The starting design is an antibody Fv that has no reliably predicted position on its target, a DUF1344 domain-containing protein from Pseudaminobacter manganicus. Every structure and binding outcome here is computed, and none is measured.

Target: MVMSIPVSADTAEGTIRQIDLEALTMTLSDGRTYKLPGEINLDGLSVGMAVIVAYEEAGGENRITDMVFLDD

Starting design: VH: QVQLQQSGAEVKKPGESLKISCKGSGYNFTKSAIGWVRQMPGKGLEWMGIILPRDSVTRYSPSFQGQVTISADKSISTAYMQWSSLKASDTAMYYCARGIIYWSSYFGYYRGGGFAIWGQGTMVTVSS VL: DIQMTQSPSTLSASVGDRVTITCRASQSIRYLLAWYQQKPGKAPKLLIYQASFLKSGVPSRFSGSESGTEFTLTISSLQPDDFATYYCQQSYGNTSTFGQGTKLEIK

The two are predicted to dock like this:
Amino acid sequence: MVMSIPVSADTAEGTIRQIDLEALTMTLSDGRTYKLPGEINLDGLSVGMAVIVAYEEAGGENRITDMVFLDD
Amino acid sequence: QVQLQQSGAEVKKPGESLKISCKGSGYNFTKSAIGWVRQMPGKGLEWMGIILPRDSVTRYSPSFQGQVTISADKSISTAYMQWSSLKASDTAMYYCARGIIYWSSYFGYYRGGGFAIWGQGTMVTVSS
Amino acid sequence: DIQMTQSPSTLSASVGDRVTITCRASQSIRYLLAWYQQKPGKAPKLLIYQASFLKSGVPSRFSGSESGTEFTLTISSLQPDDFATYYCQQSYGNTSTFGQGTKLEIK
Repeated sequence: MVMSIPVSADTAEGTIRQIDLEALTMTLSDGRTYKLPGEINLDGLSVGMAVIVAYEEAGGENRITDMVFLDD
Repeated sequence: QVQLQQSGAEVKKPGESLKISCKGSGYNFTKSAIGWVRQMPGKGLEWMGIILPRDSVTRYSPSFQGQVTISADKSISTAYMQWSSLKASDTAMYYCARGIIYWSSYFGYYRGGGFAIWGQGTMVTVSS
Repeated sequence: DIQMTQSPSTLSASVGDRVTITCRASQSIRYLLAWYQQKPGKAPKLLIYQASFLKSGVPSRFSGSESGTEFTLTISSLQPDDFATYYCQQSYGNTSTFGQGTKLEIK
């Protein structure tokens, strides 16, 4: 256990710009698209929310493993 | 402005009941967790429990399980802590606080942690 | 039942000093640790969440780090406003726990 995600894992911070419910993806203010996990409850996600995501790059996708919802 | 407003100070006798409140404003009450923290005079912080108001899921510290009841009424954005019979040892400051929510593939559901917004505290004095 | 052992209990320091406060978890808590500052008569204030992320508005002289089950809060150059009591909190287990606190006093 290390920082929010181990130094060997990739993280990103931003605001949610777009959520694609059919592709199960979201785009952050960094301009990058991340694959949402299939088991996540999407009711808690809204455009404009500030988040930190941890992800794994696999097969050309940035697949989210952890998400922190920032209070602001 | 995100705020948590707690009910006023209480002076009670042993054996009396008490229900104190914590009203959230300036945010969607159902998208955050509310935790309760005790601080006895001159002592440190003690985590008492947490509630996720969306589905009323609650968790208690083992030290407080069965001693208090945590609840919420999401229609009025208010969380509560309740004692059925106060003891002198319940004399303390009680804070409510709003937790940062996170999700991890390891847990498979949302969890609350890290209290970014705190109520002003409710001082409860229990004495004969 | 995750125990958080915080040290030292009291620390005396002078303005300008580098100060380090530690919390050790009794088991892995991943990154799910927060640091708080509390001044007398006031509610605690979140400084750092998720072990190392600085809360908005907190001065950059505050930082957090972790190694295994040991977590540290560092103040790089102590200011008069920093004399307070500091607490860590884990949120990994089914229940959360605070450390017992570190009172930071002026030397």

Binder residues are labelled VH or VL and numbered sequentially along each chain. Each trial modifies the baseline, the best design so far, and is compared with it.

## Trial 1: VH S104->K

VH S104 is a small polar residue in CDR-H3, with no target partner that can be assigned in the starting design. Following its substitution by lysine, the complex is predicted to be less stable, and serine stays.

The variant's placement is also uncertain. A long, positively charged side chain may suit this position poorly, but there are no dependable contacts to show why.

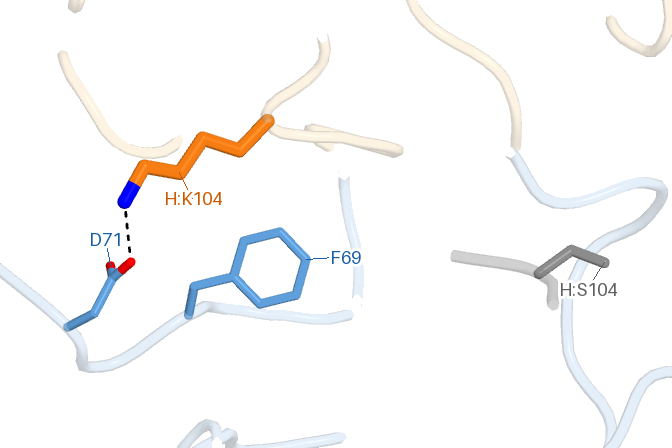
VH S104->K with target F69 and D71, the old binder laid onto the new pose, showing the old side chain in gray, the new one in orange and target residues in blue. Throughout, dashed lines are the polar contacts of just the one model drawn; the description keeps to bonds found in a majority of the models.

## Trial 2: VH W103->L

Leucine replaces the neighbouring CDR-H3 tryptophan, whose contacts are likewise unknown. The binder bearing VH W103->L is predicted to engage the target less tightly than the baseline does, so tryptophan remains.

No clear binding mode emerges. Leucine is still hydrophobic, which suggests that the size or flat shape of the tryptophan ring offers something more.

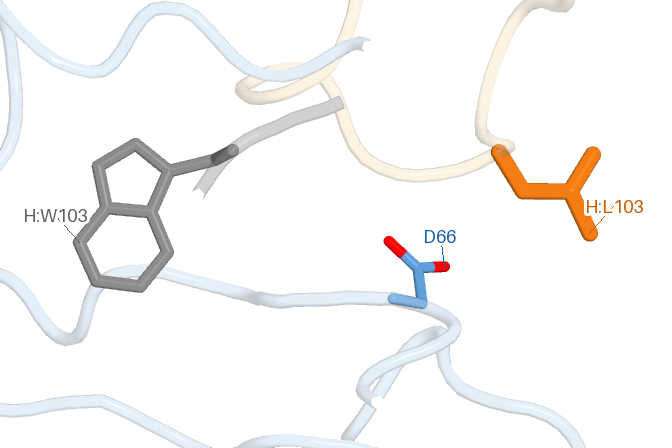
VH W103->L with target D66, the old binder overlaid on the new pose.

## Trial 3: VH R98->Y

VH R98, at the base of CDR-H3 and without an established target contact, becomes tyrosine. Predicted binding strength for this variant is lower than for the baseline, and it is set aside.

The interface remains unresolved. An arginine here often helps support the loop in antibodies, so a neutral aromatic ring might disturb its shape.

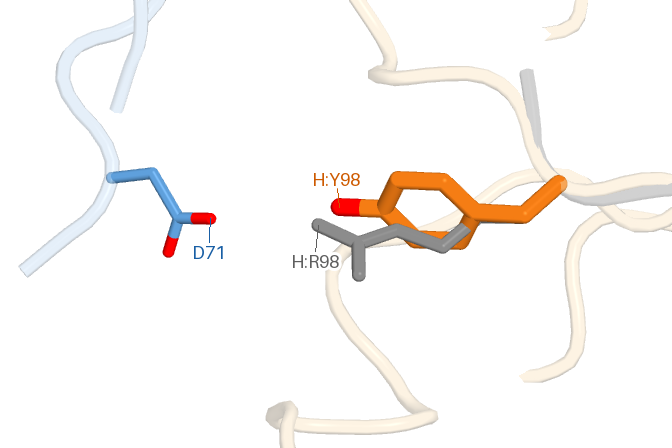
VH R98->Y with target D71, the old binder superimposed on the new pose.

## Trial 4: VL S28->K

This substitution adds length and positive charge in CDR-L1, at a serine with no known partner. The takeaway for VL S28->K is that predicted binding holds roughly steady, and the baseline is unchanged.

The Fv still lacks a settled position. Tolerance of so different a side chain would fit a site exposed to solvent.

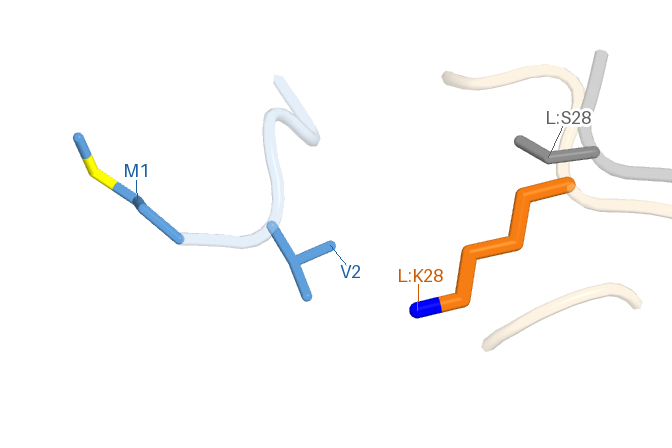
VL S28->K with target M1 and V2.

## Trial 5: VL R30->Q

Also in CDR-L1, VL R30 gives way to polar but neutral glutamine; what the arginine touches is uncertain at this stage. With VL R30->Q, the modelled complex seems more loosely bound, so arginine is kept.

The variant offers no trustworthy contacts. The target is acidic overall, however, and removing a positive charge could reduce attraction to it.

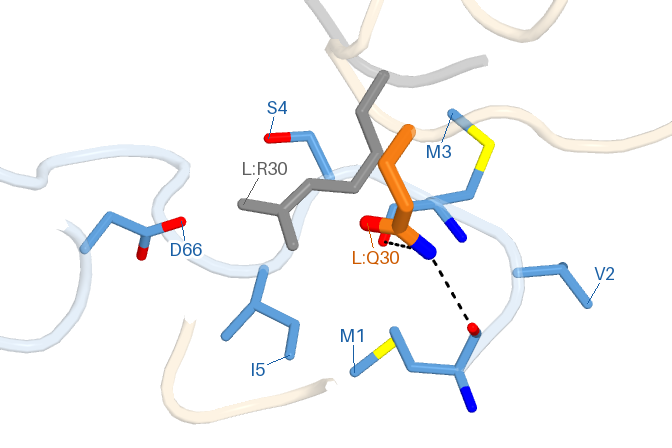
VL R30->Q with target M1 through I5 and D66.

## Trial 6: VL F53->Y

Tyrosine adds a hydroxyl to the ring of VL F53, a CDR-L2 residue whose partners are undefined. In the prediction, VL F53->Y appears to have little effect on binding, and phenylalanine stays.

The docking is still uncertain. The shared aromatic ring may be why the two residues behave alike.

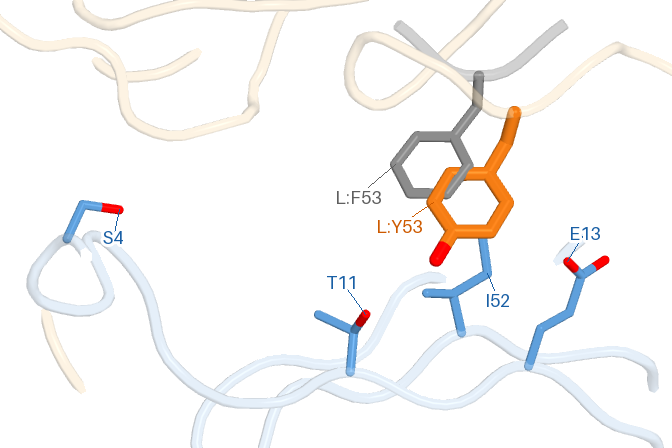
VL F53->Y with target S4, T11, E13 and I52.

## Trial 7: VH G99->E

VH G99, near the start of CDR-H3, has no side chain and no assignable contact. Following its substitution by glutamate, the complex is predicted to be less stable, and glycine is retained.

There is no reliable interface to explain this. Glutamate restricts the backbone and adds bulk and negative charge, any of which might be unfavorable.

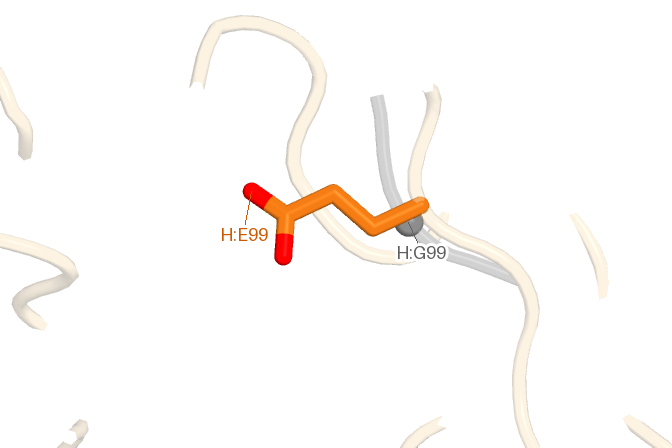
VH G99->E, the old binder laid onto the new pose, with no target residue near enough to draw.

## Trial 8: VL R30->E

The charge of VL R30, still without a defined partner, is now reversed. The binder bearing VL R30->E is expected to engage the target less tightly than the baseline does, and it is dropped.

Its placement is doubtful too. Glutamine and glutamate both fall short of arginine, consistent with a preference for positive charge here.

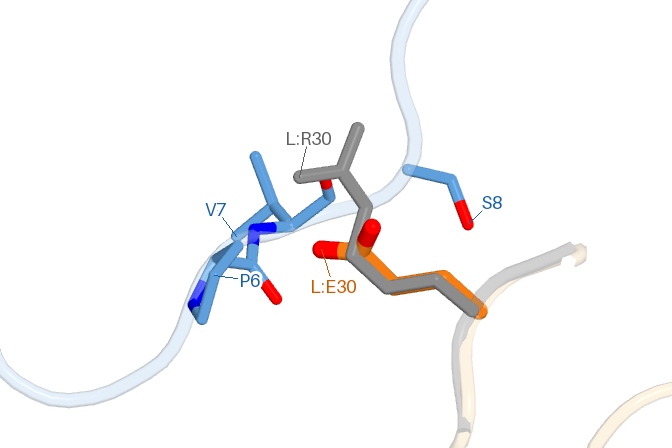
VL R30->E with target P6, V7 and S8, the old binder overlaid on the new pose.

## Trial 9: VH S104->I

Branched, hydrophobic isoleucine replaces VH S104, whose contacts remain undetermined. Computed binding strength for the variant seems lower than for the baseline, so serine stays.

Again the Fv finds no convincing position. Lysine and isoleucine are both larger than serine and lack its hydroxyl, so small size or hydrogen bonding may matter.

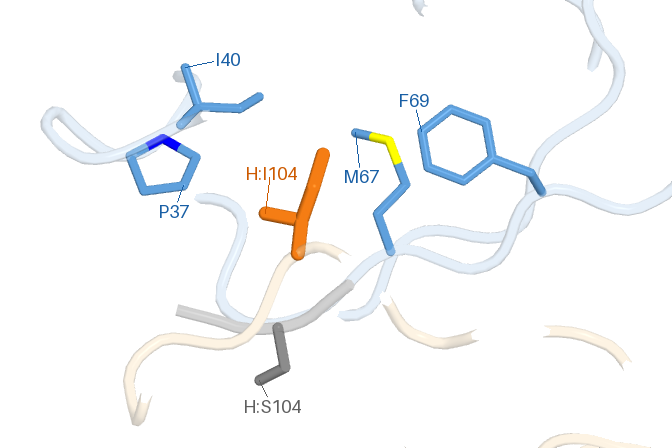
VH S104->I with target P37, I40, M67 and F69, the old binder superimposed on the new pose.

## Trial 10: VH W103->R

VH W103, with no partner yet established, trades its aromatic ring for a flexible, positively charged side chain. The takeaway for VH W103->R is that predicted binding deteriorates, and the baseline stands.

Arginine's contacts cannot be read with confidence. Neither it nor leucine makes up for tryptophan, which points to a need for a broad aromatic surface.

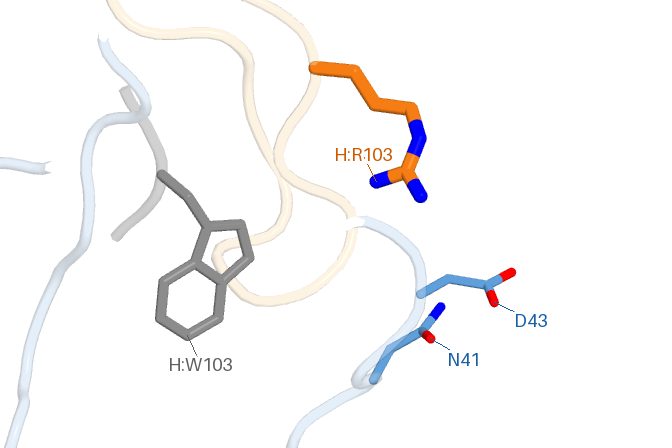
VH W103->R with target N41 and D43, the old binder laid onto the new pose.

## Trial 11: VH I101->R

Arginine replaces VH I101, a hydrophobic CDR-H3 residue with no assignable contacts. With VH I101->R, the modelled complex seems far more tightly bound, and this variant becomes the baseline.

The Fv now has a well-defined position. The VH R101 side chain hydrogen-bonds to the backbone of target G44, and the residue lies against target F69, with which it also forms a backbone-to-backbone hydrogen bond. Isoleucine has neither arginine's reach nor its hydrogen-bonding tip, so the link to target G44 plausibly anchors the loop alongside the target strand.

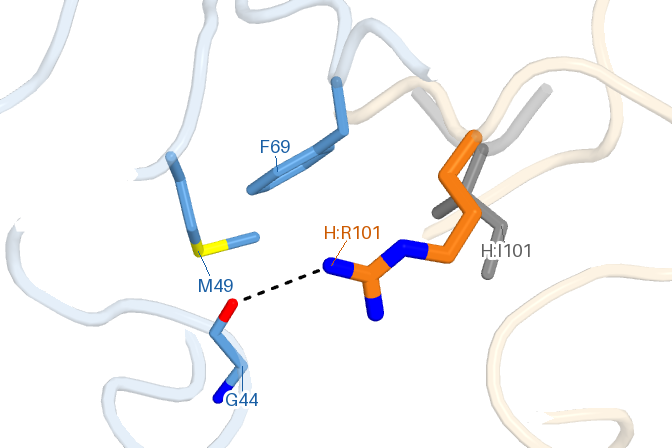
VH I101->R with target G44, M49 and F69.

## Trial 12: VH S105->T

In CDR-H3, VH S105 rests against target T65 and hydrogen-bonds to its backbone through both main chain and side chain. Threonine adds a methyl group. VH S105->T appears to improve predicted binding and is carried forward.

VH T105 keeps the main-chain bond and the packing with target T65, and also reaches target P37. The side-chain bond is lost, as is a hydrogen bond between VH S104 and target D66. Added nonpolar contact with the proline may outweigh these losses, and threonine's branching may favor a strand-like backbone.

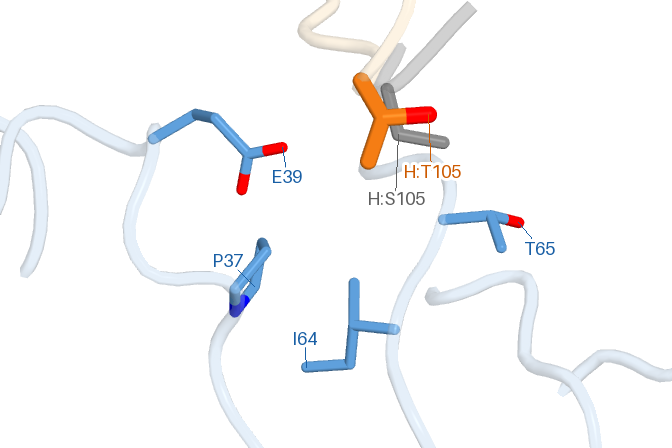
VH S105->T with target P37, E39, I64 and T65.

## Trial 13: VH R54->G and VH S104->T

VH R54 in CDR-H2 makes no consistent contact with the target, while VH S104 only grazes target T65 and D66. Following their substitution by glycine and threonine, the complex is predicted to be much less stable, and the pair is rejected.

VH T104 hydrogen-bonds to target D66, and VH G54 has no lasting partner, so the contacts do not explain the decline. Losing the arginine might loosen CDR-H2 or weaken long-range attraction, but this trial cannot separate the substitutions.

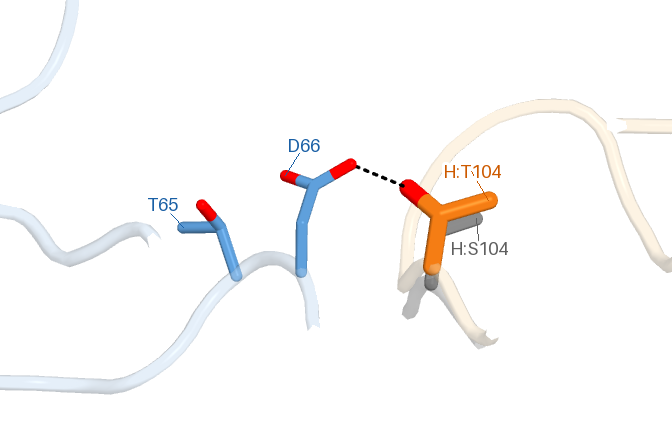
VH S104->T with target T65 and D66.

## Trial 14: VL R30->E

In the current baseline, VL R30 forms a salt bridge with target D66, giving this charge reversal a new context. The binder bearing VL R30->E is predicted to engage the target far less tightly than the baseline does, so arginine stays.

The variant can no longer be placed reliably. Glutamate probably turns attraction to target D66 into repulsion, in keeping with the earlier losses when this positive charge is removed.

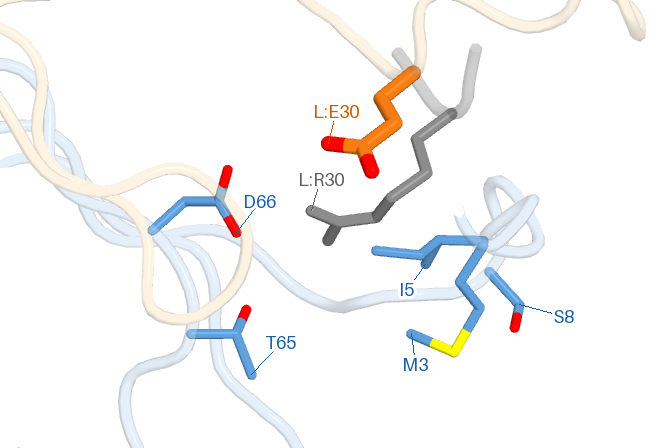
VL R30->E with target M3, I5, S8, T65 and D66.

## Trial 15: VH S104->T and VH G112->Y

VH S104, which brushes target T65 and D66, becomes threonine, while VH G112, a CDR-H3 residue without a persistent target contact, becomes tyrosine. Predicted binding strength for this variant is higher than for the baseline, and both substitutions are adopted.

VH T104 again hydrogen-bonds to target D66, while VH Y112 makes no regular contact. The binder shifts: VH Y110 gains packing against target I40 and N41 and a hydrogen bond to the latter's backbone, and VH Y102 loses its bond and packing with target D66.

Replacing a flexible glycine may reshape the loop, but neither substitution can take sole credit. VH S104->T has now appeared in pairs with opposite outcomes, suggesting that the accompanying change matters considerably.

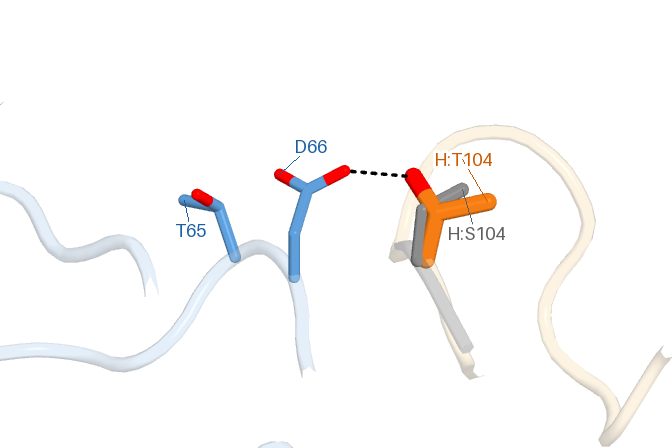
VH S104->T with target T65 and D66.

## Trial 16: VH Y110->N

VH Y110 in CDR-H3 lies against target I40, N41, G44 and F69, and hydrogen-bonds to the backbone of target N41. The takeaway for VH Y110->N is that predicted binding deteriorates sharply, and tyrosine is retained.

VH N110 makes only glancing contact with target F69. Asparagine can form hydrogen bonds, but it is probably too short to reach the same backbone or cover the surface beneath the ring.

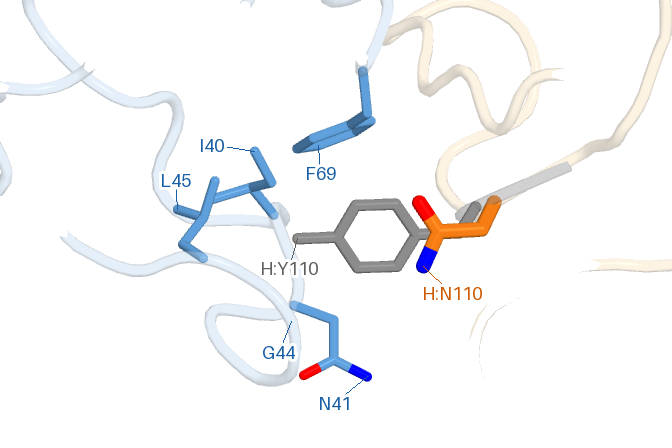
VH Y110->N with target I40, N41, G44, L45 and F69.

## Trial 17: VH R101->V and VH T104->D

VH R101 bonds to the backbones of target G44 and F69 and rests against the latter, while VH T104 bonds to target D66. With valine and aspartate in their places, the modelled complex seems much more loosely bound, and neither is kept.

The binding mode becomes uncertain again. Valine cannot reproduce arginine's side-chain bond, and aspartate would put a negative charge beside target D66. Either or both could account for the loss.

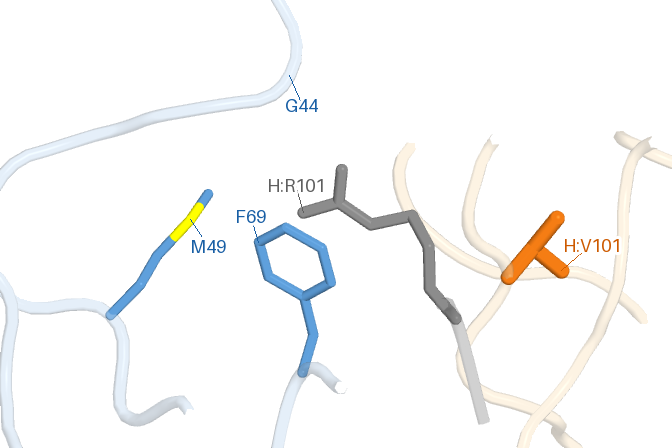
VH R101->V with target G44, M49 and F69, the variant laid onto the earlier design's pose.

## The final design and what the target favors

The best design comes from trial 15 and carries VH I101->R, VH S104->T, VH S105->T and VH G112->Y. It is predicted to bind far better than the starting design, with a confidently modelled interface.

Final design: VH: QVQLQQSGAEVKKPGESLKISCKGSGYNFTKSAIGWVRQMPGKGLEWMGIILPRDSVTRYSPSFQGQVTISADKSISTAYMQWSSLKASDTAMYYCARGIRYWTTYFGYYRYGGFAIWGQGTMVTVSS VL: DIQMTQSPSTLSASVGDRVTITCRASQSIRYLLAWYQQKPGKAPKLLIYQASFLKSGVPSRFSGSESGTEFTLTISSLQPDDFATYYCQQSYGNTSTFGQGTKLEIK

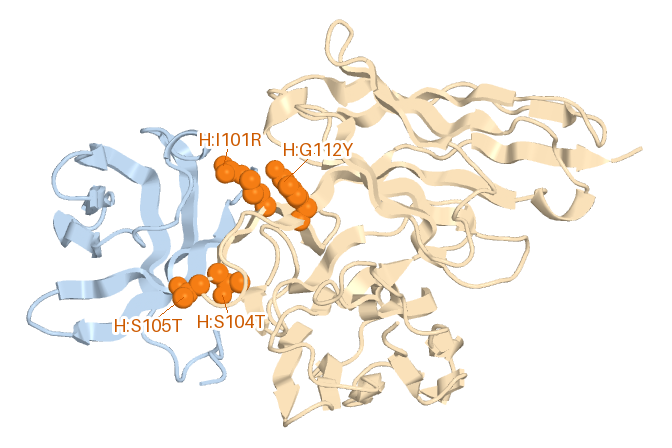
The whole final complex, with the target in pale blue, the binder in pale orange and side chains that differ from the start as orange spheres.

The predictions favor a CDR-H3 that runs along the target strand from T65 to F69. VH R101, VH W103 and VH T105 pair backbone to backbone with target F69, M67 and T65, respectively. Arginine suits VH 101, where it reaches the backbone of target G44. Small hydroxyl-bearing residues suit VH 104 and VH 105: in the final model, their threonine side chains bond to target D66 and the backbone of target T65.

Large aromatic residues are favored against the neighbouring target loop, with VH W103 covering target P37, E39 and I40, and VH Y110 covering target I40, N41, G44 and F69. VH Y112 may help indirectly, though it is never tested alone.

On VL, the predictions favor a positive charge at position 30, probably to complement target D66. VL Y31 also bonds to that aspartate and lies against target I5. Hydrophobic target residues provide further packing: V68 meets VH Y102, VL Y49 and VL Q50, L70 meets VL Y49, and I5 and I52 meet VL F53. Of these supporting positions only VL 53 is varied, and tyrosine there does about as well in the starting design.

The predictions argue against smaller or nonaromatic residues at VH 103 and VH 110, lysine or isoleucine at VH 104, and loss of positive charge at VL 30. They also favor leaving VH R98 and VH G99 intact. Removing VH R54 or placing an acid at VH 104 looks risky as well, although that evidence comes only from paired substitutions.